Shaping an antibody against a SAM-dependent methyltransferase

A lone tryptophan, set in a helix, marks the site considered here on a SAM-dependent methyltransferase from Actinomycetes. The binder is an antibody Fv, its heavy and light chains each numbered sequentially. Every structure and outcome below is a model's prediction, and none comes from an experiment.

Target sequence: MVRPGGLVVAATINRFAGLHDTMRSGAYFEPANRLATSACVADGILRPASEQNLFTTAYFHLPAEVPVEFAAAGLEPRGQYGLEGAAWLLGVEERLDDPEQRALVLAALRAAESEPSLLGVSGHLLTSGTR

Starting design: VH: EVKLEESGGGLVQPGGSMKLSCVASRFTFSDYWMNWVRQSPEKGLEWVAQIEDEEFDYATHYAESVKGRFTISRDDSKSSVYLQMNNLRAEDTGIYYCTGNAFENWGQGTLVTVSA VL: DIVMTQAAPSVPVTPGESVSISCRSSKSFPPFGFFKQVYWFLQRPGQSPQLLIYRISDRLSGVPDRFSGSGSGTAFTLRISRVEAEDVGVYYCMQSLITPYTFGAGTKLELK

Predicted starting complex, target first:
């Protein structure tokens, strides 16, 4: 039940999240993972080869695709926010144990969360819109 | 249901050769990647080799301990996967299982004993 | 190689109790679903391994709902609620993210 002017938020996985994650983990250097990741970068559809008979596809969005889908669904797009920003790639996990360092990391993430040039580097993207 | 049946195991001397077979039934074998996994009391469960399907040009992968000595192959027309084992060593002794790419179906295994 | 460590070689349990079996990986697993390639198997005496859980937490069709998997990063857990006599055997975790695929050493579930 959403009133006129009500907020709608969608969470999506960014197109390049699989590439970045597999490069970080080393999984990219396994041929099947590289093939699946590369195909996903090209068309947004992920098809893990090693689990064909237990698993189906998922779609990874470019940031610009999501406002278009909002508009097609009759929603007015308002903003986009990167949940992880670049931090999940920069190895700051140990700093999150210290409350002061955690606050500094979160402040940096907030400062960059709506920067258009960084939206796609985040693993997850939030897109907001109104009816 | 999917059924996998390994065969070809037995007693072999060190340095010898042996070929294992695994026959699959009741599914579209050509769409599956296939693995060999072995089990021994000393090493437990150990992945040995994998062969991919035609879409991936039947690419093969091997555990370092068997690379250069073992060759995995398949014949989709016979729904079969094979493991050619050369220059066998005592540490290759174990029960050899074939299994699919999601590890949801396992055969009963075939015993390979490498002993003088 | 990714090392999968099951620190407990055995866990004693009384039928009807719940138990947890732990597995740790030497490498962090990605948070996205297609790369959650951690598996749990049960091997009963004289039998082949049988798959229980895939992708950390997904139960294979036909596996009782008293089995559940969880975990993220490097720490993974198989939980068995209301243990039954048929649940005895050795439980293995495995990863298939990066070759060589690797198994834990196993945790034997024993009735007291």
């Amino acid at each position: 039940m959403v009133r006129p002017g009500g907020l709608v938020v969608a969470a999506t996985i960014n197109r390049f999240a699989g590439l970045h994650d597999t490069m970080r983990s080393g999984a990219y250097f396994e041929p099947a993972n590289r093939l699946a990741t590369s195909a996903c970068v090209a068309d947004g559809i992920l098809r893990p080869a090693s689990e064909q008979n237990l698993f189906t596809t998922a779609y990874f969005h470019l940031p610009a695709e999501v406002p278009v889908e909002f508009a097609a669904a009759g929603l007015e797009p308002r903003g986009q926010y990167g949940l992880e920003g670049a931090a999940w790639l920069l190895g700051v996990e140990e700093r999150l144990d210290d409350p002061e360092q955690r606050a500094l990391v979160l402040a940096a993430l907030r400062a960059a969360e709506s920067e258009p040039s960084l939206l796609g580097v985040s693993g997850h993207l939030l897109t907001s819109g109104t009816r | 249901e999917v059924k996998l049946e390994e065969s070809g195991g037995g007693l072999v001397q060190p340095g010898g050769s042996m070929k294992l077979s695994c026959v699959a039934s009741r599914f579209t074998f050509s769409d599956y990647w296939m693995n060999w996994v072995r089990q021994s009391p000393e090493k437990g469960l150990e992945w040995v080799a994998q062969i991919e399907d035609e879409e991936f040009d039947y690419a093969t992968h091997y555990a370092e301990s068997v690379k250069g000595r073992f060759t995995i192959s398949r014949d989709d027309s016979k729904s079969s996967v094979y493991l050619q084992m050369n220059n066998l060593r005592a540490e290759d002794t174990g029960i050899y299982y074939c299994t699919g790419n999601a590890f949801e179906n396992w055969g009963q295994g075939t015993l390979v004993t490498v002993s003088a | 190689d990714i090392v999968m460590t099951q620190a407990a070689p055995s866990v004693p349990v009384t039928p009807g109790e719940s138990v947890s079996i732990s597995c740790r990986s030497s490498k962090s697993f990605p948070p996205f679903g297609f790369f959650k390639q951690v598996y749990w198997f049960l091997q009963r005496p004289g039998q082949s391994p049988q798959l229980l859980i895939y992708r950390i937490s997904d139960r294979l069709s036909g596996v009782p709902d008293r089995f559940s998997g969880s975990g993220s990063g490097t720490a993974f857990t198989l939980r068995i609620s209301r243990v039954e006599a048929e649940d005895v055997g050795v439980y293995y975790c495995m990863q298939s993210l990066i070759t060589p695929y690797t198994f834990g050493a196993g945790t034997k579930l024993e009735l007291k």

The first variant carries light p.Pro31Tyr, in CDR-L1. The proline has no contacts to report, since the starting design cannot be docked with confidence. The mutation is predicted to be helpful, and the variant becomes the current lead. Tyr31 lies against target Trp88 and Glu84, hydrogen-bonds to Glu84, and bonds through its backbone to Asp21. A ring with a polar tip probably suits this mixed aromatic and acidic patch.

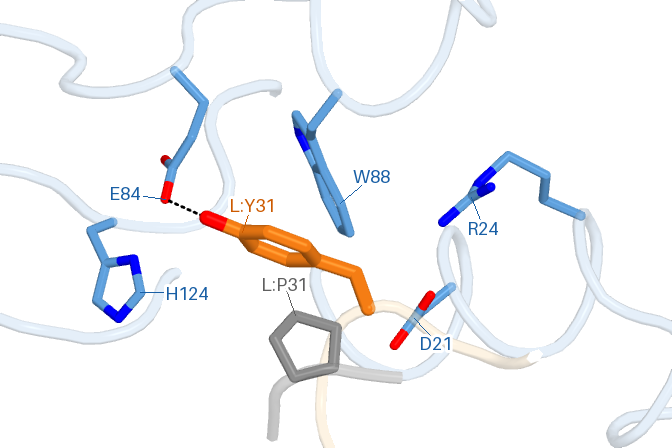
Light p.Pro31Tyr near target Asp21, Glu84 and Trp88, with the old side chain gray, the new one orange and target residues blue. The close-ups each come from a single predicted structure, whose polar contacts are dashed; the text follows the consensus of the predictions, so the two can differ.

Light p.Phe34Trp enlarges a ring that touches target Leu46 and Phe60. The prediction is that this is harmless but no gain, so the current lead stands. Trp34 keeps Leu46 and loses Phe60, while light Tyr54 and heavy Ala102 reach target Leu54. The gains and losses may cancel.

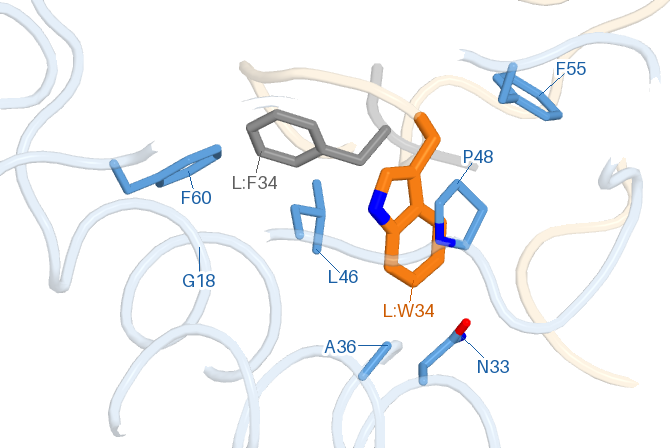
Light p.Phe34Trp with target Leu46, Phe55 and Phe60.

In light p.Lys36Tyr/p.Leu97Lys, the old lysine has no stable partner and the leucine, in CDR-L3, rests against target Ala27. The pair is predicted to be very harmful and is dropped. The antibody no longer settles into a reliable position. A charge beside nonpolar Ala27 could be responsible, but so could the new ring.

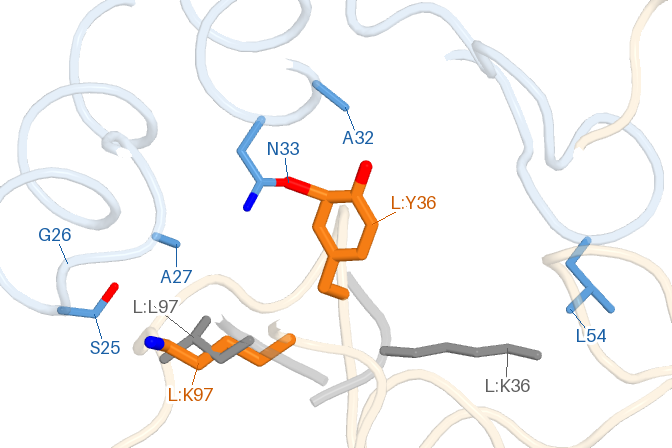
Light p.Lys36Tyr/p.Leu97Lys with target Gly26, Ala27 and Asn33.

Heavy p.Asp31Glu/light p.Lys36Gln changes an aspartate pressed against target Glu51, like charge to like charge, and the same unengaged lysine. Together they are predicted to be helpful, and both enter the current lead. Heavy Glu31 remains near Glu51 but no longer presses on it, and light Gln36 finds no lasting contact. Eased crowding between acids is plausible, though neither mutation can be credited alone.

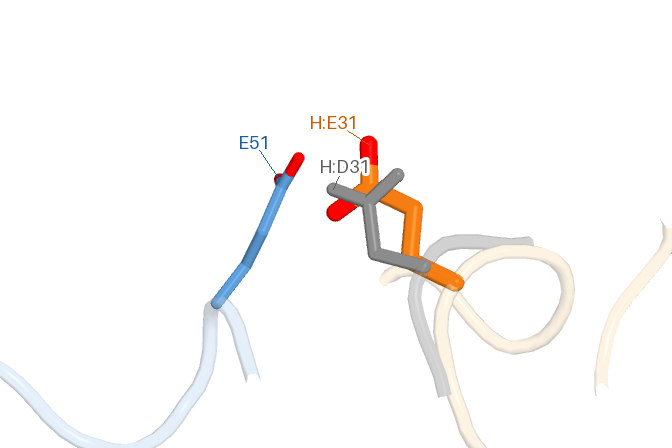
Heavy p.Asp31Glu beside target Glu51.

Light p.Ile98Val shortens a side chain that lies over target Gly26. The model rates it harmful, and isoleucine stays. Valine touches Glu30 instead, which suggests that isoleucine's reach helps cover the backbone exposed at the glycine.

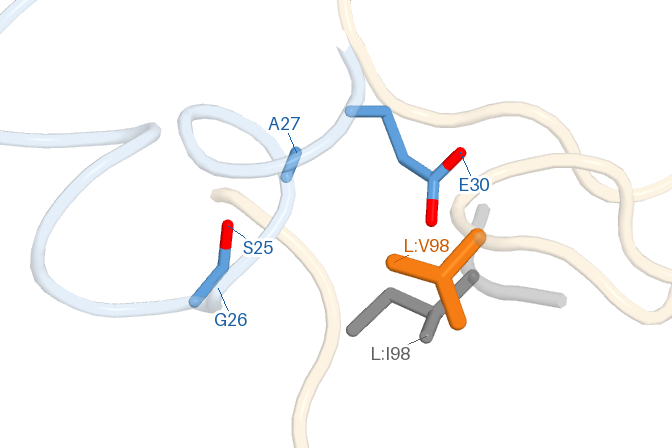
Light p.Ile98Val with target Gly26 and Glu30.

Light p.Phe34Ser removes a ring that, in the current lead, nestles among target Ile13, Leu46, Phe55, Ala58 and Phe60. This is predicted to be harmful and is not kept. Serine retains only Phe55, and light Tyr31 loses Glu84 as the loop makes new contacts with Arg24. A small polar group probably leaves this hydrophobic patch underfilled.

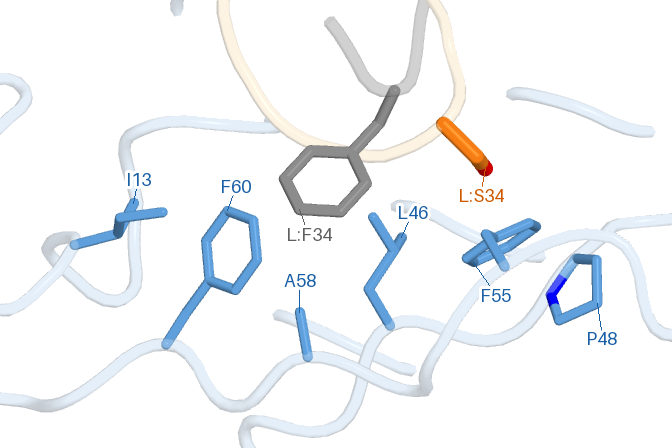
Light p.Phe34Ser with target Ile13, Leu46, Phe55 and Phe60.

Heavy p.Phe56Asn, in CDR-H2, replaces a ring lying against target Ala32 and Leu35. It comes out as harmless in the prediction, leaving the current lead unchanged. Asparagine only grazes Leu35. Light Leu97 gains a backbone hydrogen bond to target Asn33, while light Ile98 leaves Gly26. The ring appears dispensable.

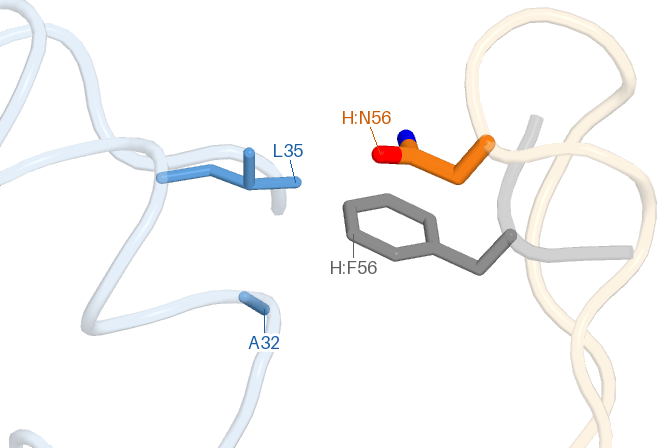
Heavy p.Phe56Asn with target Ala32 and Leu35.

Light p.Phe35Trp enlarges a residue in contact with target Gly18, Thr22 and Leu46. A helpful effect is predicted, and the mutation joins the current lead. Trp35 keeps those partners and adds Phe60. Light Lys27 also meets target Ser25, and heavy Phe56 meets Ala49. The larger ring likely fills spare room beside the small glycine.

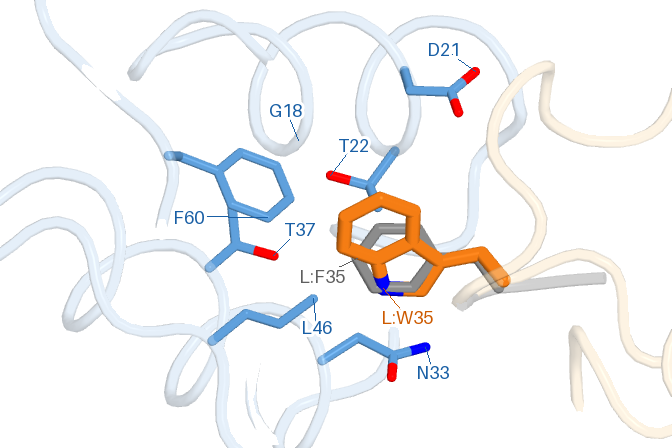
Light p.Phe35Trp with target Gly18, Thr22, Leu46 and Phe60.

Light p.Phe32Pro alters a residue enclosed by target Ile13, Ala17, Asp21, Trp88, Gly123 and His124, whose backbone hydrogen-bonds to Asp21. It is predicted to be severely harmful, and phenylalanine remains. No dependable docking survives. Proline lacks both the aromatic ring and a backbone NH, so it probably forfeits the packing and the bond together.

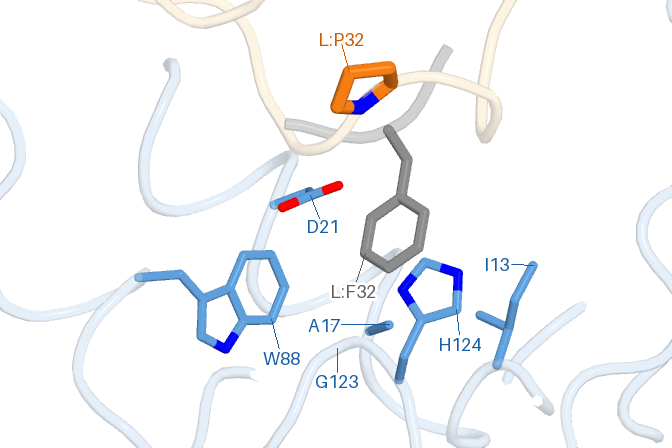
Light p.Phe32Pro with target Ile13, Asp21, Trp88 and His124.

Heavy p.Asn101Gly, in CDR-H3, strips a side chain that sits against target Ser50 and hydrogen-bonds to its hydroxyl and backbone. The computed effect is neutral, and the current lead is retained. Glycine merely brushes Gln52. Perhaps the lost bonds are worth little more than those water would supply.

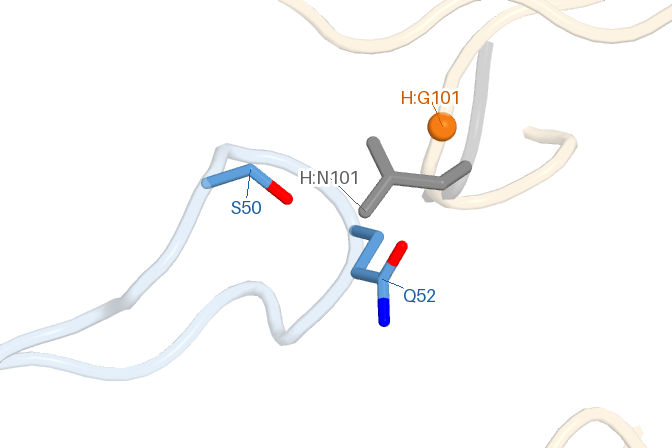
Heavy p.Asn101Gly with target Ser50 and Gln52.

Light p.Tyr54Arg/p.Ile98Pro changes a framework tyrosine touching target Leu54 and the isoleucine over Gly26. Predicted to be strongly harmful, the combination is discarded. Arginine holds no contact, and proline shifts to Glu30, as valine does. Light Lys27 loses target Ser25, and heavy Trp33 loses Ser50. Lost nonpolar packing may explain this, but the blame cannot be divided.

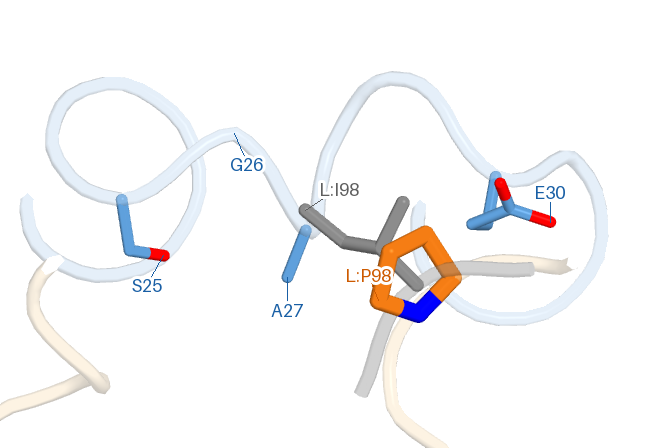
Light p.Ile98Pro with target Ser25, Gly26 and Glu30.

Heavy p.Phe56Leu/light p.Tyr39Leu replaces the ring against target Ala32, Leu35 and Ala49, and a tyrosine hydrogen-bonded to Glu51. The two are predicted to be harmless, without displacing the current lead. Heavy Leu56 skims Ala32 and Leu35, light Leu39 has no steady partner, and light Ile98 gains Ala27. Neither original contact seems essential.

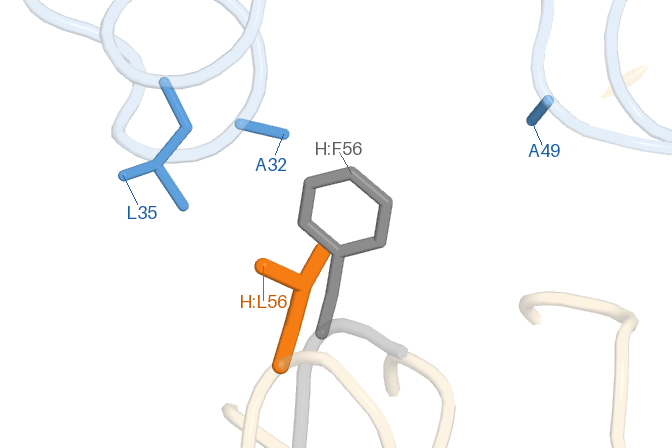
Heavy p.Phe56Leu with target Ala32, Leu35 and Ala49.

Light p.Phe32Trp puts a larger ring where phenylalanine sits among target Ile13, Trp88, His124 and their neighbors. The model finds it very harmful, and it is set aside. Trp32 keeps the old contacts and adds Phe60 and Glu84, but light Tyr31 loses its bond to Glu84 and light Lys27 loses Ser25. The extra bulk seems to displace the surrounding loop.

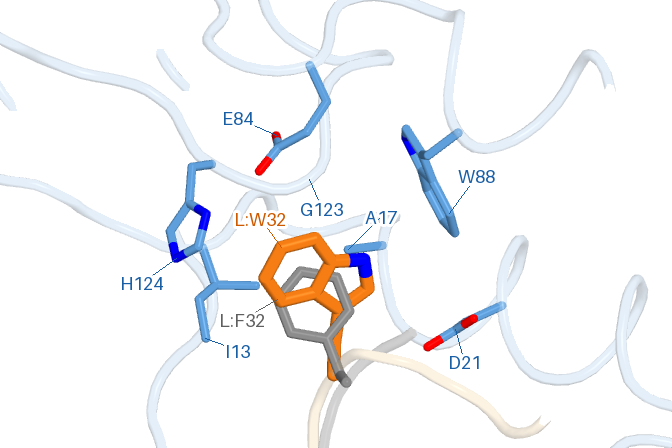
Light p.Phe32Trp with target Ile13, Glu84, Trp88 and His124.

Light p.Leu97Phe swaps the leucine against target Ala27 for an aromatic residue. The predicted effect is highly harmful, so leucine is kept. Phe97 still touches Ala27, light Ile98 now does too, and light Lys27 slips off Ser25. These small shifts do not explain so large a loss.

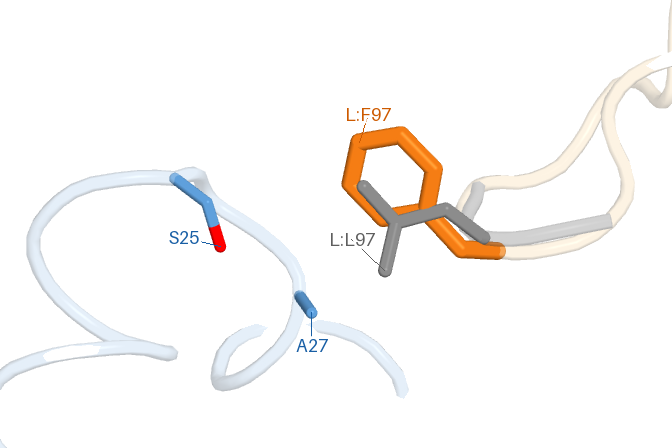
Light p.Leu97Phe with target Ser25 and Ala27.

Heavy p.Glu52Asp/light p.Phe32Tyr changes a glutamate that grazes target Ala32 and the phenylalanine enclosed beside Trp88. This variant is predicted to be very harmful and is not adopted. Heavy Asp52 loses touch with the target. Light Tyr32 keeps its pocket and adds a hydrogen bond to His124, yet the Tyr31 bond to Glu84 and the Lys27 contacts with Ser25 vanish, as with tryptophan. That echo suggests crowding, although the heavy mutation may contribute.

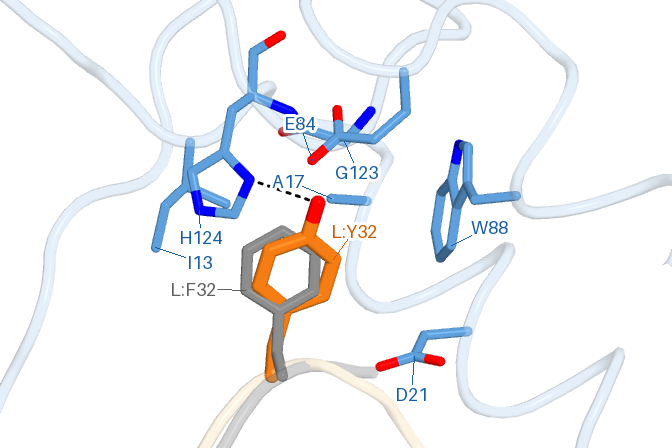
Light p.Phe32Tyr with target Asp21, Glu84, Trp88 and His124.

The best design overall combines heavy p.Asp31Glu with light p.Pro31Tyr/p.Phe35Trp/p.Lys36Gln. It is predicted to be far better than the start, with moderate confidence in its interface.

Final design: VH: EVKLEESGGGLVQPGGSMKLSCVASRFTFSEYWMNWVRQSPEKGLEWVAQIEDEEFDYATHYAESVKGRFTISRDDSKSSVYLQMNNLRAEDTGIYYCTGNAFENWGQGTLVTVSA VL: DIVMTQAAPSVPVTPGESVSISCRSSKSFPYFGFWQQVYWFLQRPGQSPQLLIYRISDRLSGVPDRFSGSGSGTAFTLRISRVEAEDVGVYYCMQSLITPYTFGAGTKLELK

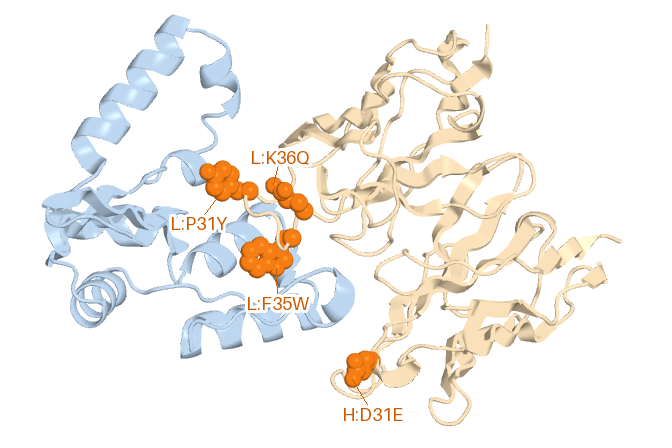
The whole final complex, with the target pale blue, the binder pale orange and side chains that differ from the start as orange spheres.

For this target, the predictions favor an interface carried by aromatic residues in CDR-L1. They favor tyrosine at light 31, against target Trp88 and Glu84, and phenylalanine at light 32, in the pocket by Ile13 and His124. Light 34 needs a large hydrophobic ring near Leu46, and light 35 does better with tryptophan, which reaches Phe60. In CDR-L3, leucine at 97 and isoleucine at 98 suit target Ala27 and Gly26. Heavy Glu31 and light Gln36 are supported only as a pair, while heavy 56 and 101 tolerate smaller residues.

The predictions argue against proline or a bigger ring at light 32, serine at light 34, phenylalanine at light 97 and a shorter side chain at light 98. They also disfavor added contacts that cost light Tyr31 its bond to target Glu84 or light Lys27 its hold on Ser25.